Nanobody variants against the bacterial iron-sulfur cluster assembly protein CyaY

Target, CyaY: MNPSEFDSLADAMMERIARAVEESGADCDCEPKDAGVLELEFADGSRIVVNRHSAAREIWVAARSGGYHFRWNGSGWVDTRGGGELLAALSKLVSEQSNRAVVLR

Starting nanobody (both chains are numbered sequentially, without antibody numbering): QVQLVETGGGLVQAGGSLRLSCAASGNTSSIFRMGWYRQAPGKQRELVAAITRGGRTKYADSVQGRFTISRDNAKNAVYLQMNSLTPEDTAVYFCNARKYITRGRFGYVDYWGQGTQVTVSS

All structures and binding effects here are computed, not measured, and may be mistaken.

1. Would you expect G54A+F106Y+G107N to help this binder engage the target? Result: No, it is predicted to hinder engagement. In CDR3, the binder's F106 lies against the target's M14, E15, P32, G36 and L38, and its backbone hydrogen-bonds to target D11. Y106 keeps none of this steadily, perhaps because a hydroxyl suits that largely nonpolar patch poorly. Binder N107 settles against target P32 and A54 preserves a backbone bond to target D29, but any of the edits could contribute. The starting design remains the running best.

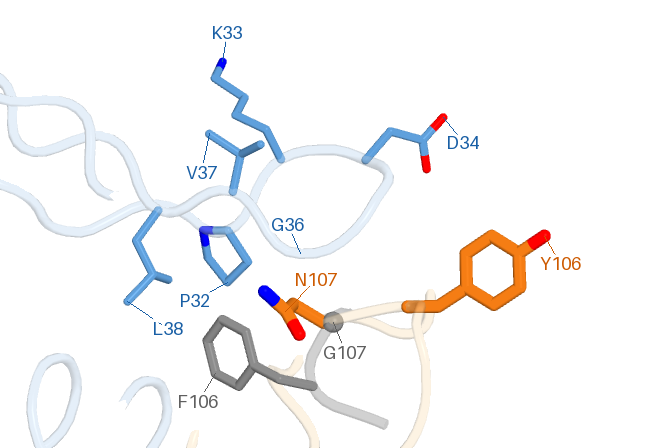
F106Y and G107N near target P32, G36 and L38, with the old binder laid onto the new pose; old side chains are gray, new ones orange and target residues blue. Throughout, dashed lines are the polar contacts of just the one model drawn; only those that persist from model to model count as bonds in the text.

2. In which direction does G54S+G55V push predicted binding? Result: Upward. In CDR2, S54 retains glycine's backbone hydrogen bond to target D29 and adds a second bond, as a small hydroxyl beside a carboxylate readily can. Position 55 makes no steady contact either way. Nearby, binder R56 trades a salt bridge with target D27 for contacts with target E41 and F42. The extra bond is a plausible cause, though neither edit is tested alone. Both are carried forward.

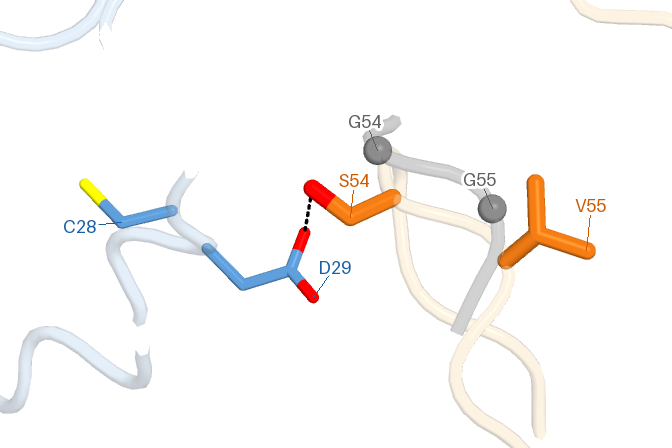
G54S and G55V beside target C28 and D29.

3. Is the S29Y+Y100G+R105I variant a stronger binder? Result: No, it is predicted to be far weaker. The binder's Y100, in CDR3, rests on target A18, C30 and P32 and hydrogen-bonds to the C30 backbone, whereas glycine merely grazes P32. The new Y29 and I105 only brush the target, and binder R53, F106 and Y108 each lose a contact. Removing the ring probably leaves a gap between the target's helix and strand.

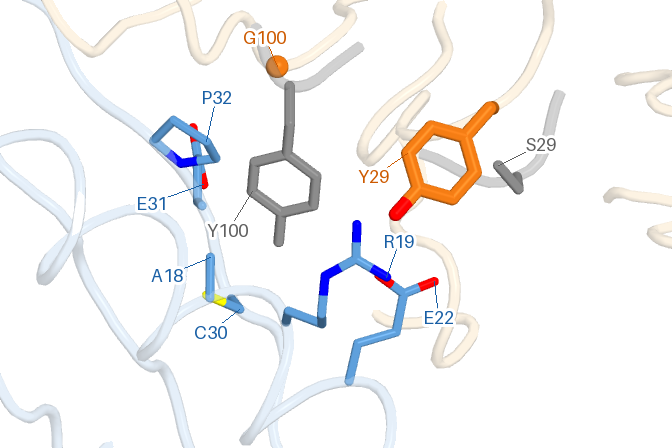
Y100G and S29Y with target A18, R19, E22, C30 and P32.

4. Does S29D+Y100A+R105G leave the target bound more firmly than the running best does? Result: No, far less firmly, by prediction. The variant cannot be placed reliably on the target, so its contacts are unknown. Alanine is presumably too small to replace the binder's Y100 ring. Adding an aspartate while removing an arginine also makes the binder more negative, which may be unwelcome on this acidic surface.

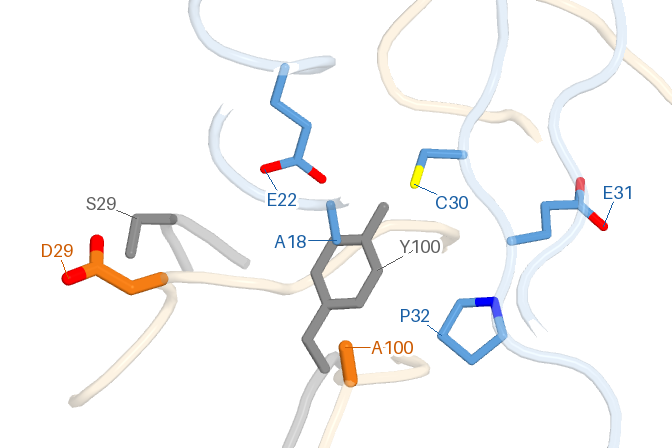
Y100A and S29D with target A18, E22, C30 and P32.

5. Does R56K+F106V strengthen the binder's hold on the target? Result: No, predicted binding gets much weaker. No dependable binding geometry emerges. In the running best, R56 forms a salt bridge with target D29 and hydrogen-bonds to the backbone of target E41 and F42. Lysine keeps the charge but offers fewer hydrogen-bond donors, and valine has much less reach than the binder's F106 across the patch around target M14 and L38. Either loss could matter.

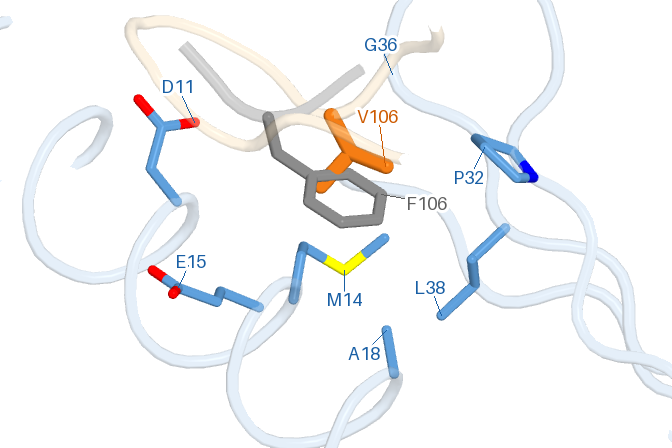
F106V with target D11, M14, E15, P32 and L38.

6. If we make T102I+Y108R, do we lose affinity? Result: Yes, computed affinity falls sharply. The binder's Y108, in CDR3, lies on target P32 and hydrogen-bonds to target D34. Arginine keeps the P32 contact but exchanges that bond for a salt bridge with target E31, while I102 leans more closely on target E15. Binder S54 and R56 also lose backbone hydrogen bonds, suggesting that the new contacts come at the expense of the fit in CDR2.

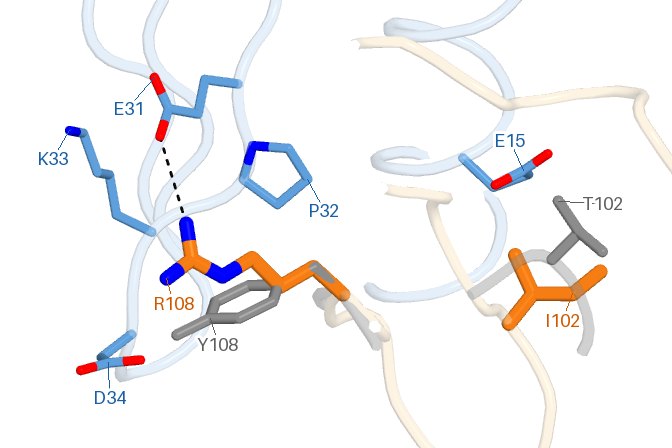
Y108R and T102I with target E15, E31, P32 and D34.

7. Would you expect R53K+R56F+Y100L to help the binder engage the target? Result: No, the prediction is that it greatly hinders engagement. Where this variant sits is too uncertain to read contacts from. The edits alter the binder's R53, which pairs with target E22, remove the charge by which R56 pairs with target D29, and replace the Y100 ring with a branched chain. Their separate costs are unknown.

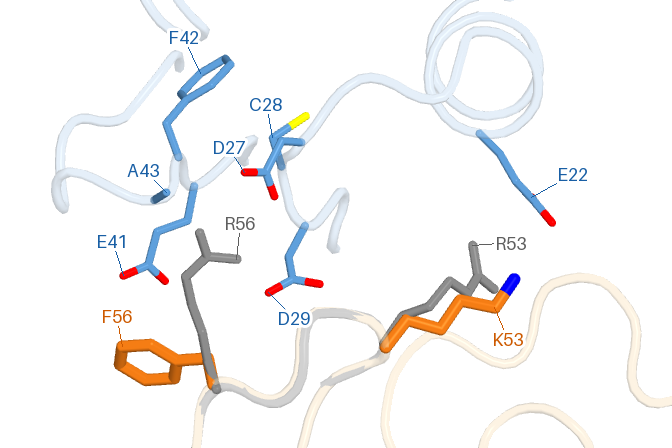
R56F and R53K near target E22, D29, E41 and F42, with the variant laid onto the earlier design's pose.

8. Which way does I101S move predicted binding? Result: Upward. Neither isoleucine nor serine at this CDR3 position touches the target steadily, so the contacts do not explain the gain. A small polar residue may suit the loop's shape or its exposure to water. I101S joins the running best.

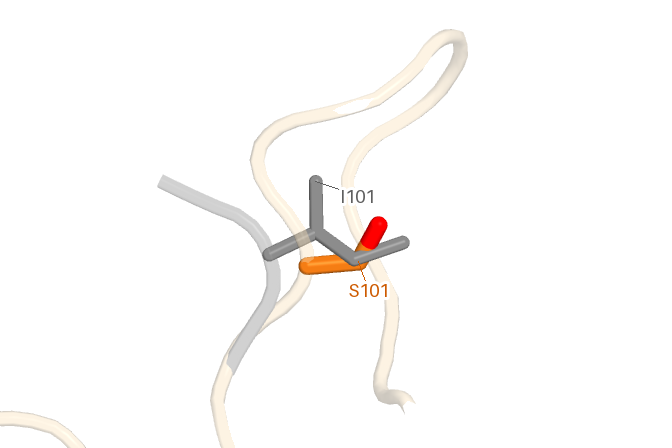
I101S, with no target residue close enough to be drawn.

9. Is the R98K variant a stronger binder? Result: No, it is expected to bind about as well. This CDR3 edit conserves the charge, and neither side chain makes lasting contact with the target. Binder R33 comes near the like-charged target K33, at no evident net cost. The edit is not adopted here.

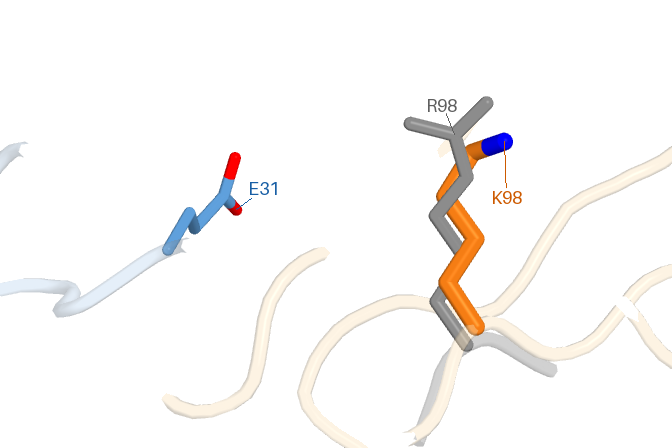
R98K with target E31.

10. Compared with the running best, does G104S+G107D hold the target more firmly? Result: No, about as firmly, in the model. Both CDR3 positions only skim the target before and after. Binder R105 gains contacts with target E15 and a salt bridge with target E22, while binder R53, S54 and Y100 each give up a contact. The gains and losses appear to cancel, and the running best stands.

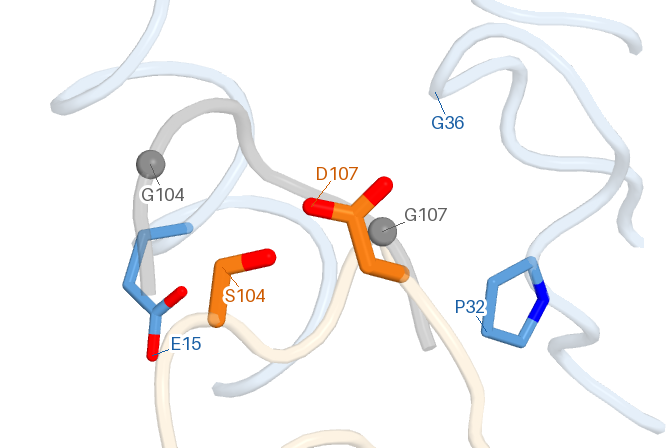
G107D and G104S with target E15, P32 and G36.

11. Does Y108V strengthen the binder's grip? Result: No, predicted binding gets weaker. Valine still touches target P32 but loses tyrosine's contact with target K33 and its hydrogen bond to target D34. Binder F106 also loses its backbone bond to target D11. This single edit suggests that position 108 needs tyrosine's reach, its hydroxyl, or both.

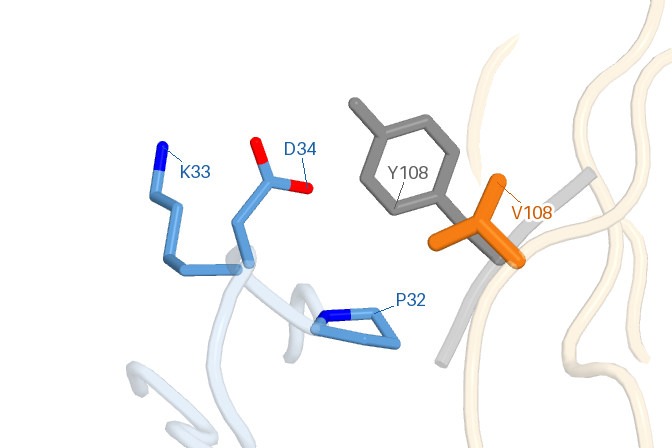
Y108V with target P32, K33 and D34.

12. If we make R53H, do we lose affinity? Result: Yes, modelled affinity falls. The binder's R53, in CDR2, rests against target E22 and forms a salt bridge with it. Histidine, shorter and mostly uncharged, makes no steady contact, and neighboring S54 loses bonds involving the backbone at target C28 and D29. A long, positive side chain seems to help seat this loop.

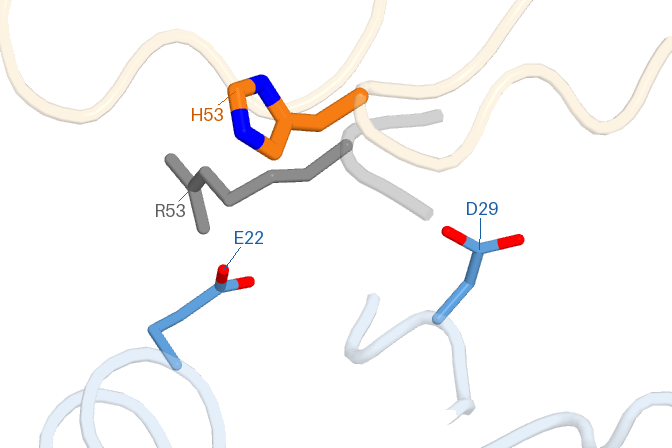
R53H with target E22 and D29.

13. Would you expect F32Y+R53S to improve engagement? Result: No, it should hinder engagement, according to the prediction. Binder S53 hydrogen-bonds to target E22 but cannot supply a salt bridge. In CDR1, the binder's F32 covers target E31 and P32, whereas tyrosine retains only P32. Binder T52 and S54 lose contacts with target D29, and R105 loses a salt bridge with target D11. The outcome fits a preference for charge at position 53, though F32Y may share the cost.

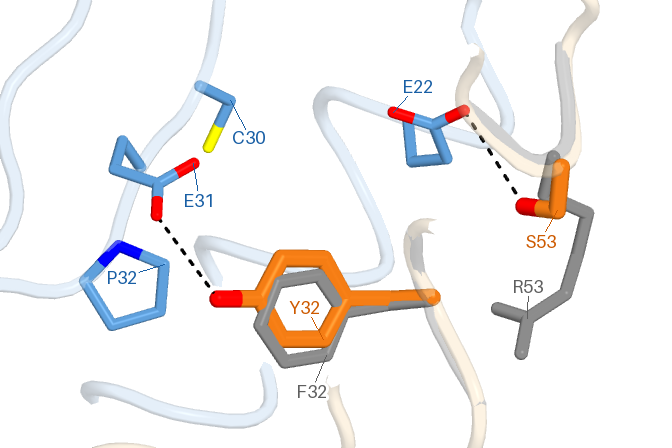
F32Y and R53S with target E22, E31 and P32, the old binder laid onto the new pose.

14. In which direction does F32Y+Y100F+Y108F push predicted binding? Result: Downward. All three rings stay against target P32, but F100 lacks tyrosine's hydrogen bond to the target's C30 backbone, and F108 loses both target K33 and the bond to target D34. Binder F106 loses its backbone bond to target D11. The losses at 108 and 106 echo Y108V, which points toward the Y108 hydroxyl without isolating it.

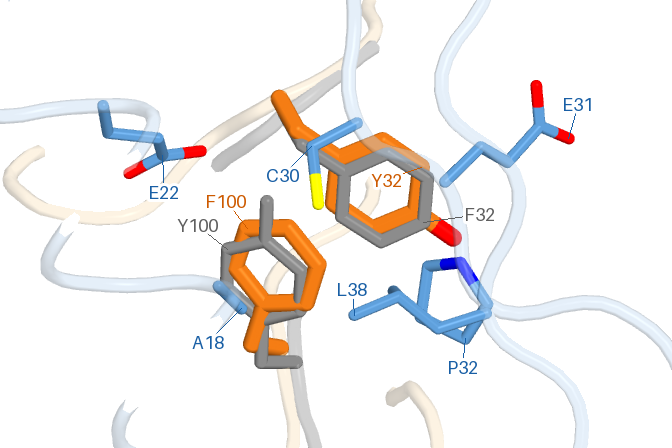
Y100F and F32Y with target A18, C30, E31 and P32.

15. Is the T52R variant a stronger binder? Result: No, its predicted binding is about the same. In CDR2, threonine touches and hydrogen-bonds to target D29. Arginine instead forms salt bridges with target D29, E31 and E41, while binder S54 loses its bond to the target's C28 backbone. The cost of stripping water from charged groups and restraining a long side chain may offset the new pairs. The binder keeps T52.

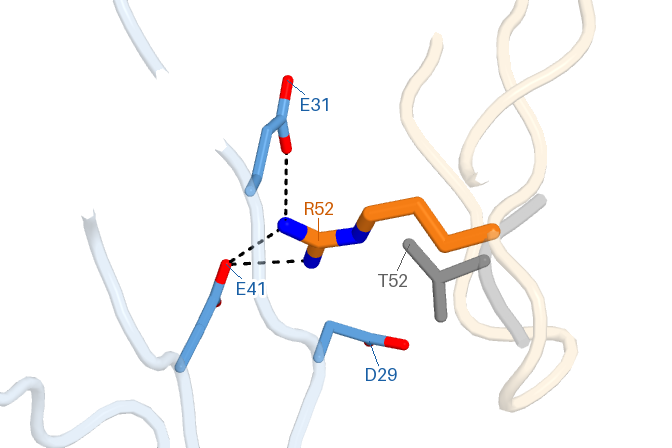
T52R with target D29, E31 and E41.

16. Does S30K+R98K+Y100F leave the target bound more firmly than the running best does? Result: Yes, more firmly, as computed. F100 gives up the hydrogen bond to the target's C30 backbone but keeps target A18 and P32 and reaches target L38, all nonpolar partners. Binder F106 gains target G36, although R53 and S54 each lose a contact. Neither new lysine touches the target steadily, but K30 adds positive charge toward an acidic partner. R98K alone was neutral and Y100F appeared in a weaker variant, so the credit cannot be assigned. All three edits are carried forward.

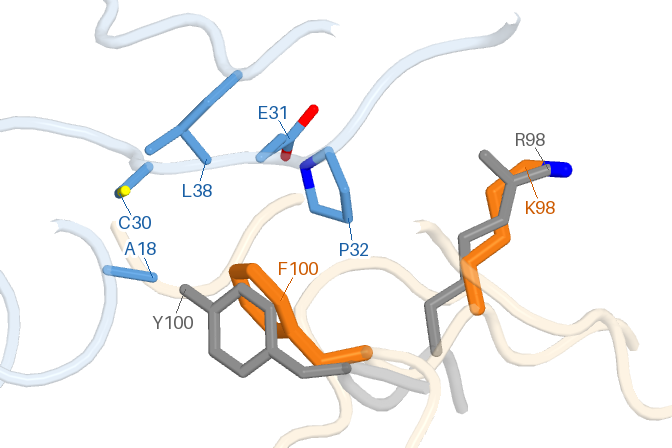
Y100F and R98K with target A18, E31, P32 and L38.

17. Does R33Y+R105M strengthen the hold on the target? Result: No, binding is predicted to get much weaker. The binder's R33, in CDR1, pairs with target E31, and its R105, in CDR3, pairs with D7 and D11 on the target's helix. Y33 scarcely reaches E31, M105 shifts to target A35, and binder Y108 loses its bond to target D34. Each arginine also sits near a positive target residue, but relieving that repulsion and gaining a salt bridge from binder K30 to target E15 apparently cannot cover the losses.

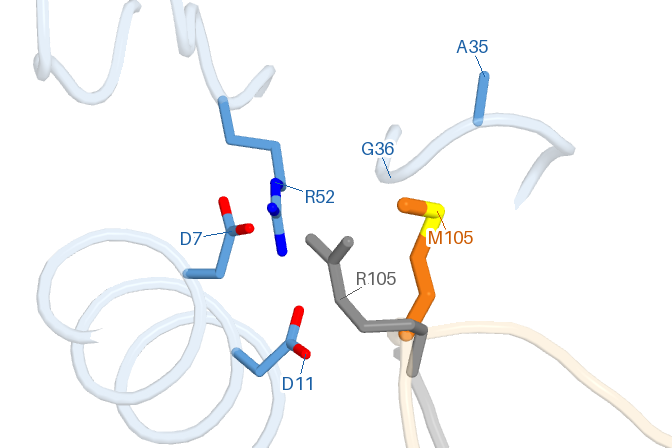
R105M with target D7, D11, A35 and R52.

18. If we make F100Y+R105Y, do we lose affinity? Result: Yes, predicted affinity falls. Binder Y100 recovers the hydrogen bond to the target's C30 backbone but leaves target L38. Y105 rests on target A35, without arginine's salt bridges to target D7 and D11. Those missing pairs are a likely cause, although the restored hydroxyl at position 100 may contribute.

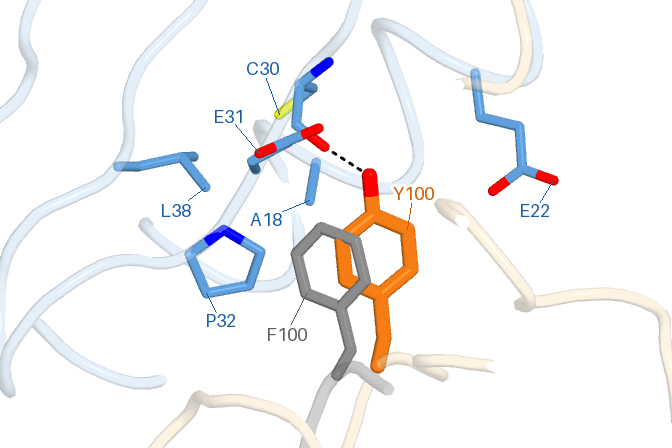
F100Y with target A18, C30, P32 and L38.

The best design overall is variant 16, which carries S30K+G54S+G55V+R98K+Y100F+I101S. It has a confidently modelled interface and is predicted to bind far better than the start.

Final nanobody: QVQLVETGGGLVQAGGSLRLSCAASGNTSKIFRMGWYRQAPGKQRELVAAITRSVRTKYADSVQGRFTISRDNAKNAVYLQMNSLTPEDTAVYFCNAKKFSTRGRFGYVDYWGQGTQVTVSS

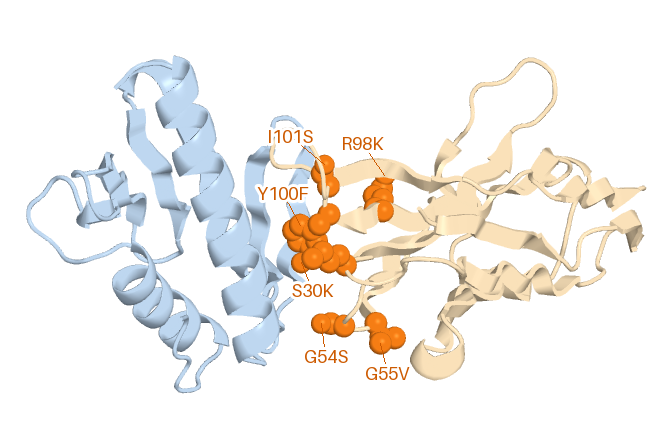
The final complex, with the target pale blue, the binder pale orange and side chains that differ from the start as orange spheres.

The predictions favor a binder that lays aromatic rings over the target's patch of M14, A18, P32 and L38. That means phenylalanine at binder positions 32 and 106, a ring at 100 (phenylalanine in the best design), and tyrosine at 108, whose hydroxyl reaches target D34. Around this patch they favor arginines facing the target's acidic residues: binder R33 with E31, R53 with E22, R56 with D29, and R105 with D7 and D11. Small hydroxyl side chains at binder positions 52 and 54 also suit target D29, and serine beats isoleucine at 101 without steady contact.

The predictions argue against shrinking the rings, adding a hydroxyl at 32 or 106, or replacing those arginines, though only the preferences at 53, 101 and 108 are backed by single edits. Extra salt bridges are no guarantee of a predicted gain, as T52R shows, especially when existing contacts are given up to make them.